# Mutating a nanobody against a cyclic nucleotide-binding domain

The target is a cyclic nucleotide-binding domain-containing protein from Bacteria candidate phyla, and the site poses a problem of mixed chemistry. Across its helices and strands, hydrophobic side chains lie alongside acidic ones and exposed backbone. A binder gains by shielding the nonpolar surface from water, but pays for each polar group it buries without a partner. Here the binder is a 118-residue nanobody (VHH).

Target sequence: MNLLLTILKTVPFFQSLTEEQHLSIIEHIMMQYFPAHYKLFEKGVLGSAMYIIKSGVVRIYDEKGDLANLGEGDFFGEMALIESEPRNAGAETLSDCEIFVLNKEDFAALMQKSPPIAQKVEEAYRARKAQNQSNAA

Starting nanobody: EVQLQASGGGLVQPGGSLRLSCAASGITFSDYQMSWYRQAPGKQREVVATISTGGRTKYQDSVEGRFTISRDMAKNTVYLQMNSLKPEDTAVYFCNALDPYSDLPNYWGQGTQVTVSS

Here is the predicted structure of the unmutated complex.
Amino acid sequence: MNLLLTILKTVPFFQSLTEEQHLSIIEHIMMQYFPAHYKLFEKGVLGSAMYIIKSGVVRIYDEKGDLANLGEGDFFGEMALIESEPRNAGAETLSDCEIFVLNKEDFAALMQKSPPIAQKVEEAYRARKAQNQSNAA
Amino acid sequence: EVQLQASGGGLVQPGGSLRLSCAASGITFSDYQMSWYRQAPGKQREVVATISTGGRTKYQDSVEGRFTISRDMAKNTVYLQMNSLKPEDTAVYFCNALDPYSDLPNYWGQGTQVTVSS
């Protein structure tokens, strides 16, 4: 069984999609390898992709320290795509990682095809934005 | 047996061009995402360019505008056209094939050396 299909089916973010929609996402998604301690992006850089971890661990951080450690099945980088603004945190691998990369155009298409997904993304975006504003205070 | 045979490397002056080729056999080529990676001496392997099964491309920032990934489905071959080469592009370049619909490990070619030196 395709590991990405398994991950997509188990992640609440993608659970409302049909199997056909999951396969459509896979057709456009790219998997890339990153060695340990690779800076995926820094805070303040303009974002063009969302990331879904197939394997490995990614650290999300800012100037104050670690915000989260994310593992298999977790996603990140969605906020910059929603706002079309610079990244609000940095992302660095802590181990060798295989990461699915979903570019902005494919993310936008997914949002249009699935209102339940769009709602979940909006909810996650609002929650992270509220936490970032609290941390910035 | 899956085989990825990369070729086209060599020694070139700064500002020059090279075209890398990676011929694939033993796979249904249209089902595979293809990528080029590179590894410079003393550095970690890094992705350079990727082309999805649907033809979408993505490039590392340092090569965007200079490098172009493409493929020929009839020849089961992926290419990396490298223009305006710089000394920092010196590395062994590897092709990679991944089927996003399977649990099979991805496949790596042997490397081809690119050296950019005045």

All structures and binding outcomes below are computed, and none has been measured. Numbering runs sequentially along each chain and follows no antibody scheme. Each variant carries one mutation and is compared with its parent, the best design up to that point.

## P100L in CDR3

P100L, in the binder's CDR3 loop, is predicted to strongly favor binding to the target. The starting design cannot be placed reliably on the target, whereas this variant docks with L100 against target I29 and M31.

Leucine offers a branched hydrocarbon side chain that suits these two nonpolar residues. Removing proline also frees the backbone and restores an amide NH, so the gain may reflect loop shape as well as hydrophobic contact. P100L is carried forward, and this variant becomes the parent.

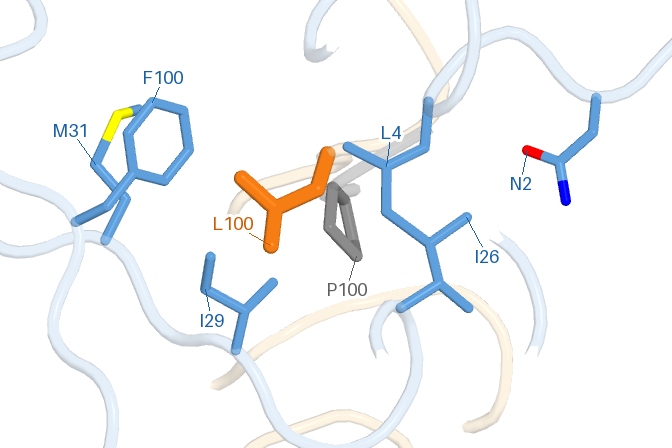
P100L, with the old side chain in gray, the new one in orange, and target residues including I26, I29 and M31 in blue. Each close-up shows one of several predicted models, with close polar atoms joined by dashes; the description keeps to bonds found in a majority of the models.

## G54P in CDR2

Applied to the parent, G54P is expected to disfavor binding. Binder G54 makes a backbone-to-backbone hydrogen bond with target E27, while P54 only rests against that residue. Nearby, binder S52 loses its hydrogen bond to the E27 backbone, and both S52 and binder R56 lose contact with target H28.

Proline has no amide hydrogen to donate and restricts backbone angles, and either property could disturb this stretch of CDR2. The parent keeps G54.

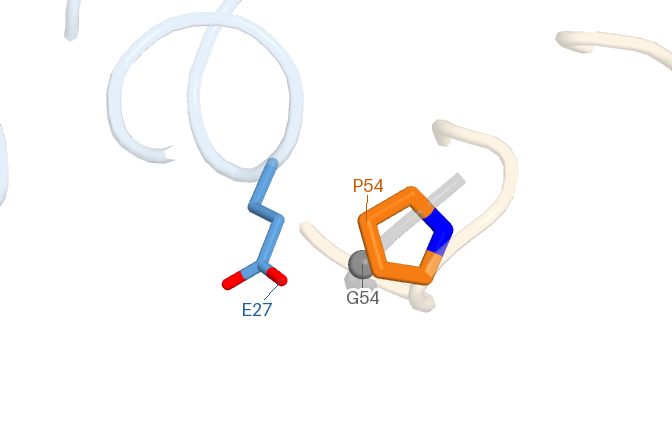
G54P beside target E27.

## S52T in CDR2

The model suggests that S52T leaves affinity for the target lower than before. Binder S52 hydrogen-bonds to the backbone of target E27 and lies against target H28. T52 makes neither contact and meets target M30 instead.

Threonine retains the hydroxyl but adds a methyl group on the beta carbon. That branch may be awkward to accommodate so close to the target backbone. Serine stays.

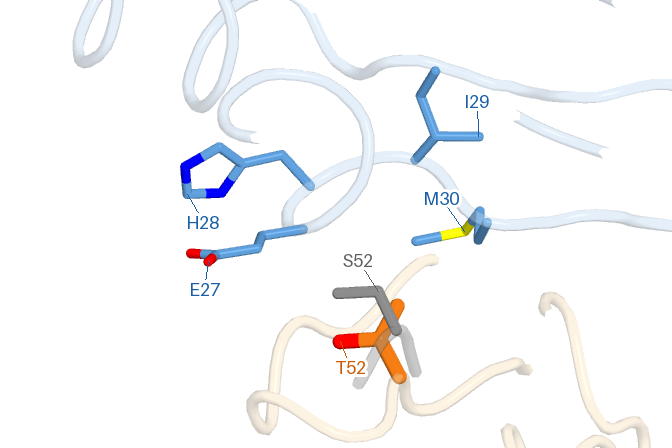
S52T with target E27, H28, I29 and M30.

## Y101R in CDR3

With Y101R in place, the binder is predicted to bind the target more tightly. Binder Y101 lies against target L3, L4 and I26, all helical residues, while R101 contacts only L4.

Arginine's methylene groups can cover a leucine while its charged tip stays in water, but the reduced contact does not itself explain a gain. Binder L100 now sits against target I26 and I29, so the neighboring residue may settle differently once the ring is gone. The new parent carries P100L and Y101R.

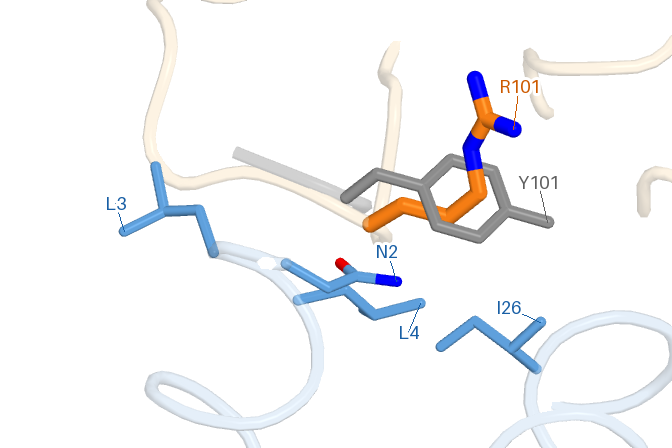
Y101R with target N2, L3, L4 and I26.

## L100I in CDR3

The L100I variant's predicted affinity sinks below the parent's. Binder L100 contacts target I26 and I29, whereas I100 contacts target I29, M30, M31 and F100. Binder R101 picks up the contact with I26.

Touching more residues does not guarantee a better fit. Isoleucine is the same size as leucine but branches nearer the backbone, so this position probably selects for shape as well as hydrophobicity. L100 is retained.

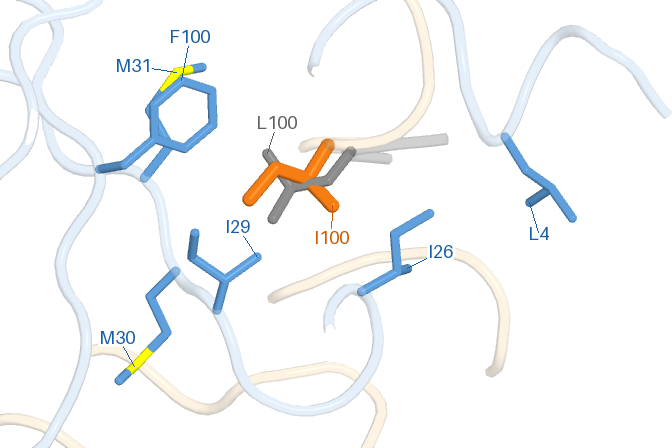
L100I among target I26, I29, M30, M31 and F100.

## Q33I in CDR1

Q33I, in the binder's CDR1, is computed to strongly disfavor binding. In the parent, Q33 hydrogen-bonds to the backbone of target M31, a strand residue. With isoleucine there, the model finds no dependable arrangement of the complex.

A glutamine amide can satisfy an exposed backbone group, which a shorter, purely hydrocarbon side chain cannot do. Losing that bond is a likely cause, though the beta branch could also interfere. The parent keeps Q33.

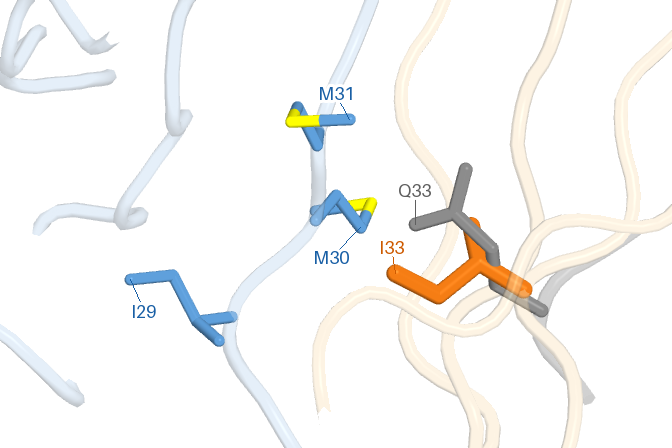
Q33I laid onto the parent's pose, with target I29, M30 and M31.

## G54F in CDR2

Applied to the parent, G54F heavily disfavors predicted binding. Binder G54 makes its backbone hydrogen bond with target E27, but the F54 variant cannot be docked with confidence, so its contacts are unknown.

Unlike proline, phenylalanine keeps the backbone NH, and that is evidently not enough. Together, the two variants suggest that this close approach needs glycine's small size or its unusual backbone freedom. Glycine stays.

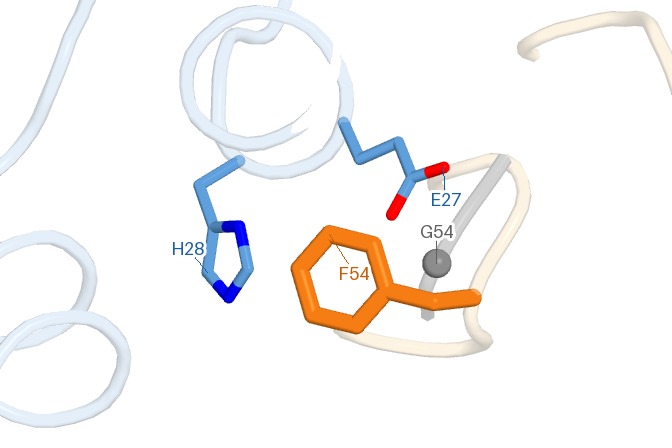
G54F with target E27 and H28.

## R56Y in CDR2

The model suggests that R56Y leaves affinity far lower than before. Binder R56 forms salt bridges with target E105 and D106, an acidic pair on a helix, and packs against target H28 and D106. Y56 preserves the packing and adds a hydrogen bond to H28, but the salt bridges disappear.

A plausible reading is that the rigid, neutral ring crowds the carboxylate of D106 without giving it a polar partner. The mutation is not carried forward.

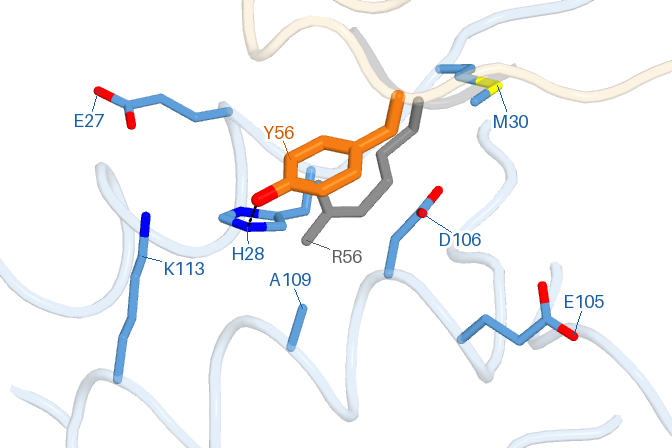
R56Y with target residues including H28, E105 and D106.

## R56S in CDR2

With R56S in place, the binder is expected to bind the target about as well as before. The salt bridges are again lost, but S56 hydrogen-bonds to target H28 and D106 and still lies against H28. Elsewhere, binder T53 gains a hydrogen bond to the backbone of target E27, and binder L100 loses contact with target I26.

Positive charge therefore appears dispensable at position 56. Arginine and serine both give D106 a polar partner, which may be what separates them from tyrosine. With no clear gain, the parent keeps R56.

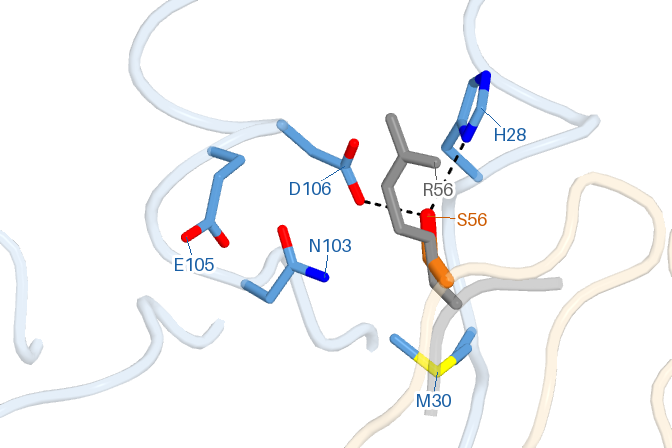
R56S with target H28, M30, N103, E105 and D106.

## R101E in CDR3

The R101E variant's modelled affinity falls below the parent's. Like arginine, binder E101 contacts target L4. It also reaches target I26, which binder L100 no longer touches.

Glutamate reverses the charge and holds it on a shorter chain. Bringing a carboxylate near these nonpolar residues may cost more in lost hydration than the added contact returns. R101 is retained.

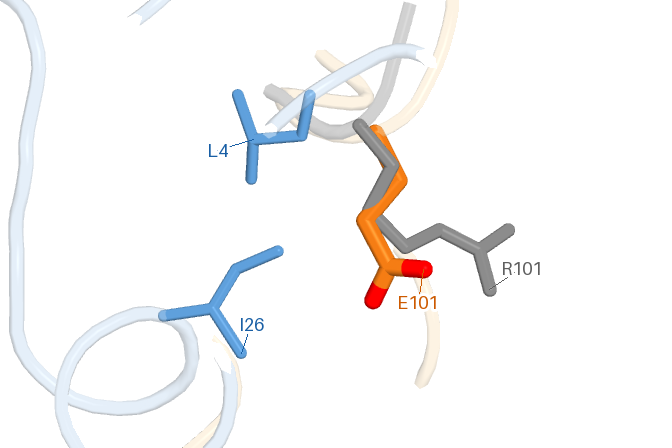
R101E beside target L4 and I26.

## T50M in CDR2

T50M, in the binder's CDR2, is predicted to disfavor binding. Binder T50 sits against target M30 and Q32 and hydrogen-bonds to Q32. M50 keeps only the M30 contact, and the nanobody shifts on the target.

In the new pose, binder R56 hydrogen-bonds to the backbone of target E27, binder K58 forms a salt bridge with target D106, and binder L100 makes a backbone hydrogen bond to target N2. Against that, binder V47 leaves target F34, and binder S52 loses both E27 and H28. The longer side chain seems to displace a fit that the new polar contacts cannot make up for. T50 stays.

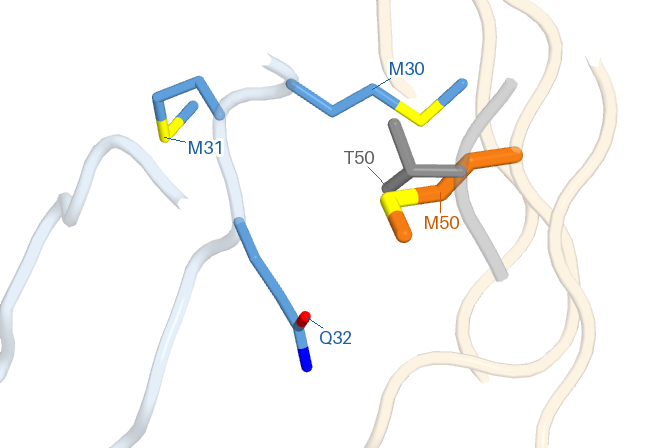
T50M with target M30, M31 and Q32.

## D103F in CDR3

Applied to the parent, D103F is expected to disfavor binding by a wide margin. Binder D103 only grazes target I7. F103 reaches target L3, L4, K54 and F100, while binder L100 loses target I26.

An aromatic ring against mostly nonpolar residues looks attractive, and the contacts do not explain so large a drop. Aspartate may help maintain the shape or solvent exposure of CDR3. The parent keeps D103.

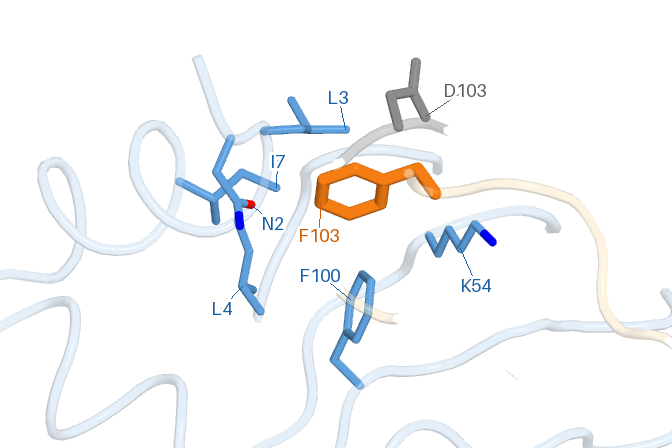
D103F with target residues including L3, L4, I7, K54 and F100.

## R101S in CDR3

The model suggests that R101S leaves affinity lower than the parent's. Where binder R101 rests on target L4, S101 merely brushes target L3, L4, I7 and I26. Binder L100 loses I26, and binder R56 gains a hydrogen bond to target H28.

Serine is probably too short to cover L4 as arginine's aliphatic stem does. The mutation is set aside.

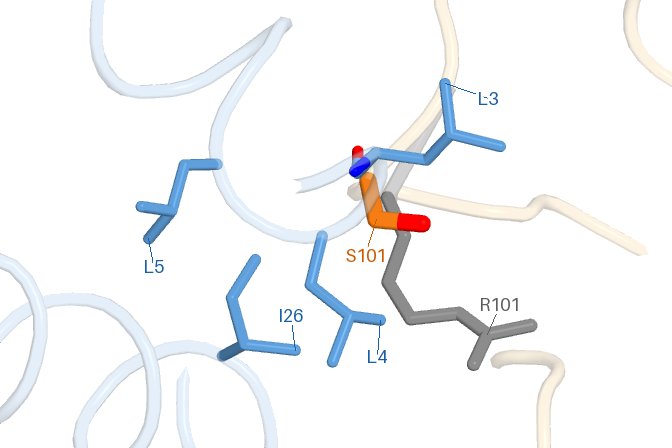
R101S with target L3, L4, L5 and I26.

## S52T in CDR2, revisited

With S52T introduced into the parent that now carries R101, the binder is predicted to bind more loosely. This time T52 preserves serine's hydrogen bond to the backbone of target E27 and its contact with target H28. It also touches target M30, and binder R101 gains target I26.

Threonine thus ranks below serine whether or not the hydrogen bond survives, so lost contacts cannot explain both results. Crowding or strain from the extra methyl group would fit both. S52 is retained.

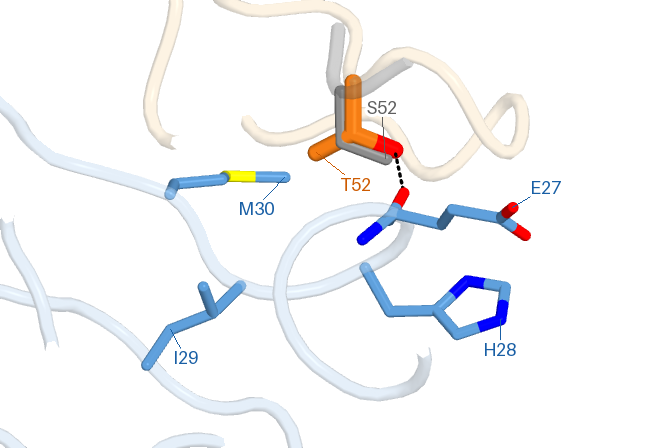
S52T beside target E27, H28, I29 and M30.

## R101T in CDR3

The R101T variant's computed affinity drops below the parent's. Binder T101 gives up the packing against target L4 and makes a backbone-to-backbone hydrogen bond with target L3. Binder L100 again loses target I26.

Of the residues tried at 101, only arginine leaves L100 against I26, which suggests an indirect role. That is at most a partial explanation, since R56S loses the same contact at no clear cost. Arginine stays.

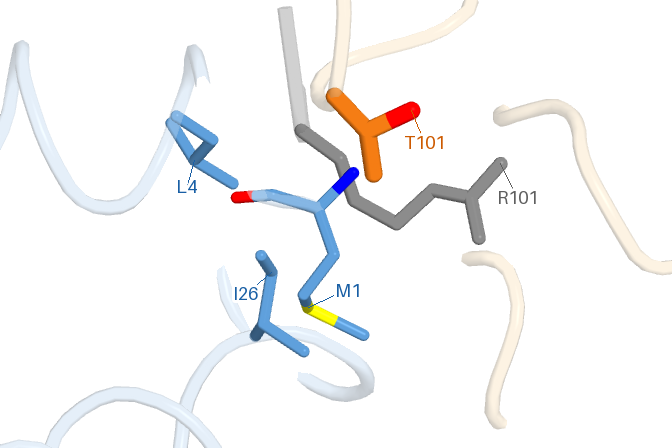
R101T with target M1, L4 and I26.

## S52K in CDR2

S52K, in the binder's CDR2, is predicted to strongly disfavor binding. Binder S52 tucks against target H28 and hydrogen-bonds to the backbone of target E27, whereas the lysine variant yields no trustworthy model of the complex.

A long, charged side chain probably cannot fit where even threonine is unfavorable. The parent is unchanged.

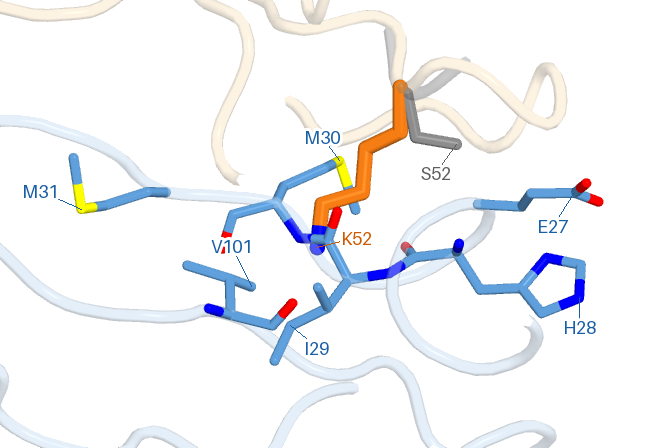
S52K laid onto the parent's pose, with target residues including E27, H28, M30 and V101.

## The resulting design

The best design in the series carries P100L and Y101R. Its predicted binding ranks far above that of the starting nanobody, and its interface is modelled with confidence.

Final sequence: EVQLQASGGGLVQPGGSLRLSCAASGITFSDYQMSWYRQAPGKQREVVATISTGGRTKYQDSVEGRFTISRDMAKNTVYLQMNSLKPEDTAVYFCNALDLRSDLPNYWGQGTQVTVSS

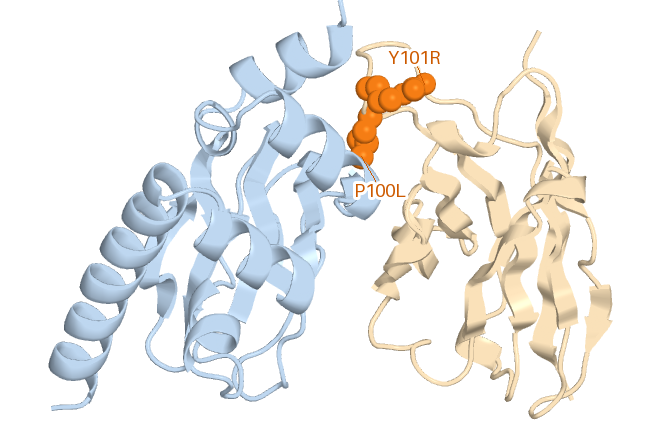
The whole final complex, with the target in pale blue, the binder in pale orange, and binder side chains L100 and R101 as orange spheres.

## What this target wants from a binder

The predictions favor a CDR3 that covers the target's nonpolar surface, with binder L98 on target M31, L100 on target I26 and I29, and R101 on target L4. Leucine is preferred at 100 over proline or isoleucine, and arginine at 101 over tyrosine, glutamate, serine or threonine.

They also favor hydrogen bonds to the target backbone, made by glutamine at binder position 33, serine at 52 and glycine at 54. Position 50 suits a compact, polar threonine facing target Q32. Position 56 appears to need a polar partner for target D106, and arginine and serine serve about equally.

Other binder residues complete the modelled interface but are untested here. K58 lies against target M30, A49 and V101, while framework residues Y37, Q44 and V47 cover the target stretch from Q32 to P35.

The predictions argue against larger side chains at binder positions 50, 52 and 54, isoleucine at 33, and aromatic rings at 56 or 103. They also caution against adding contacts for their own sake, since several variants touch more of the target and still rank lower.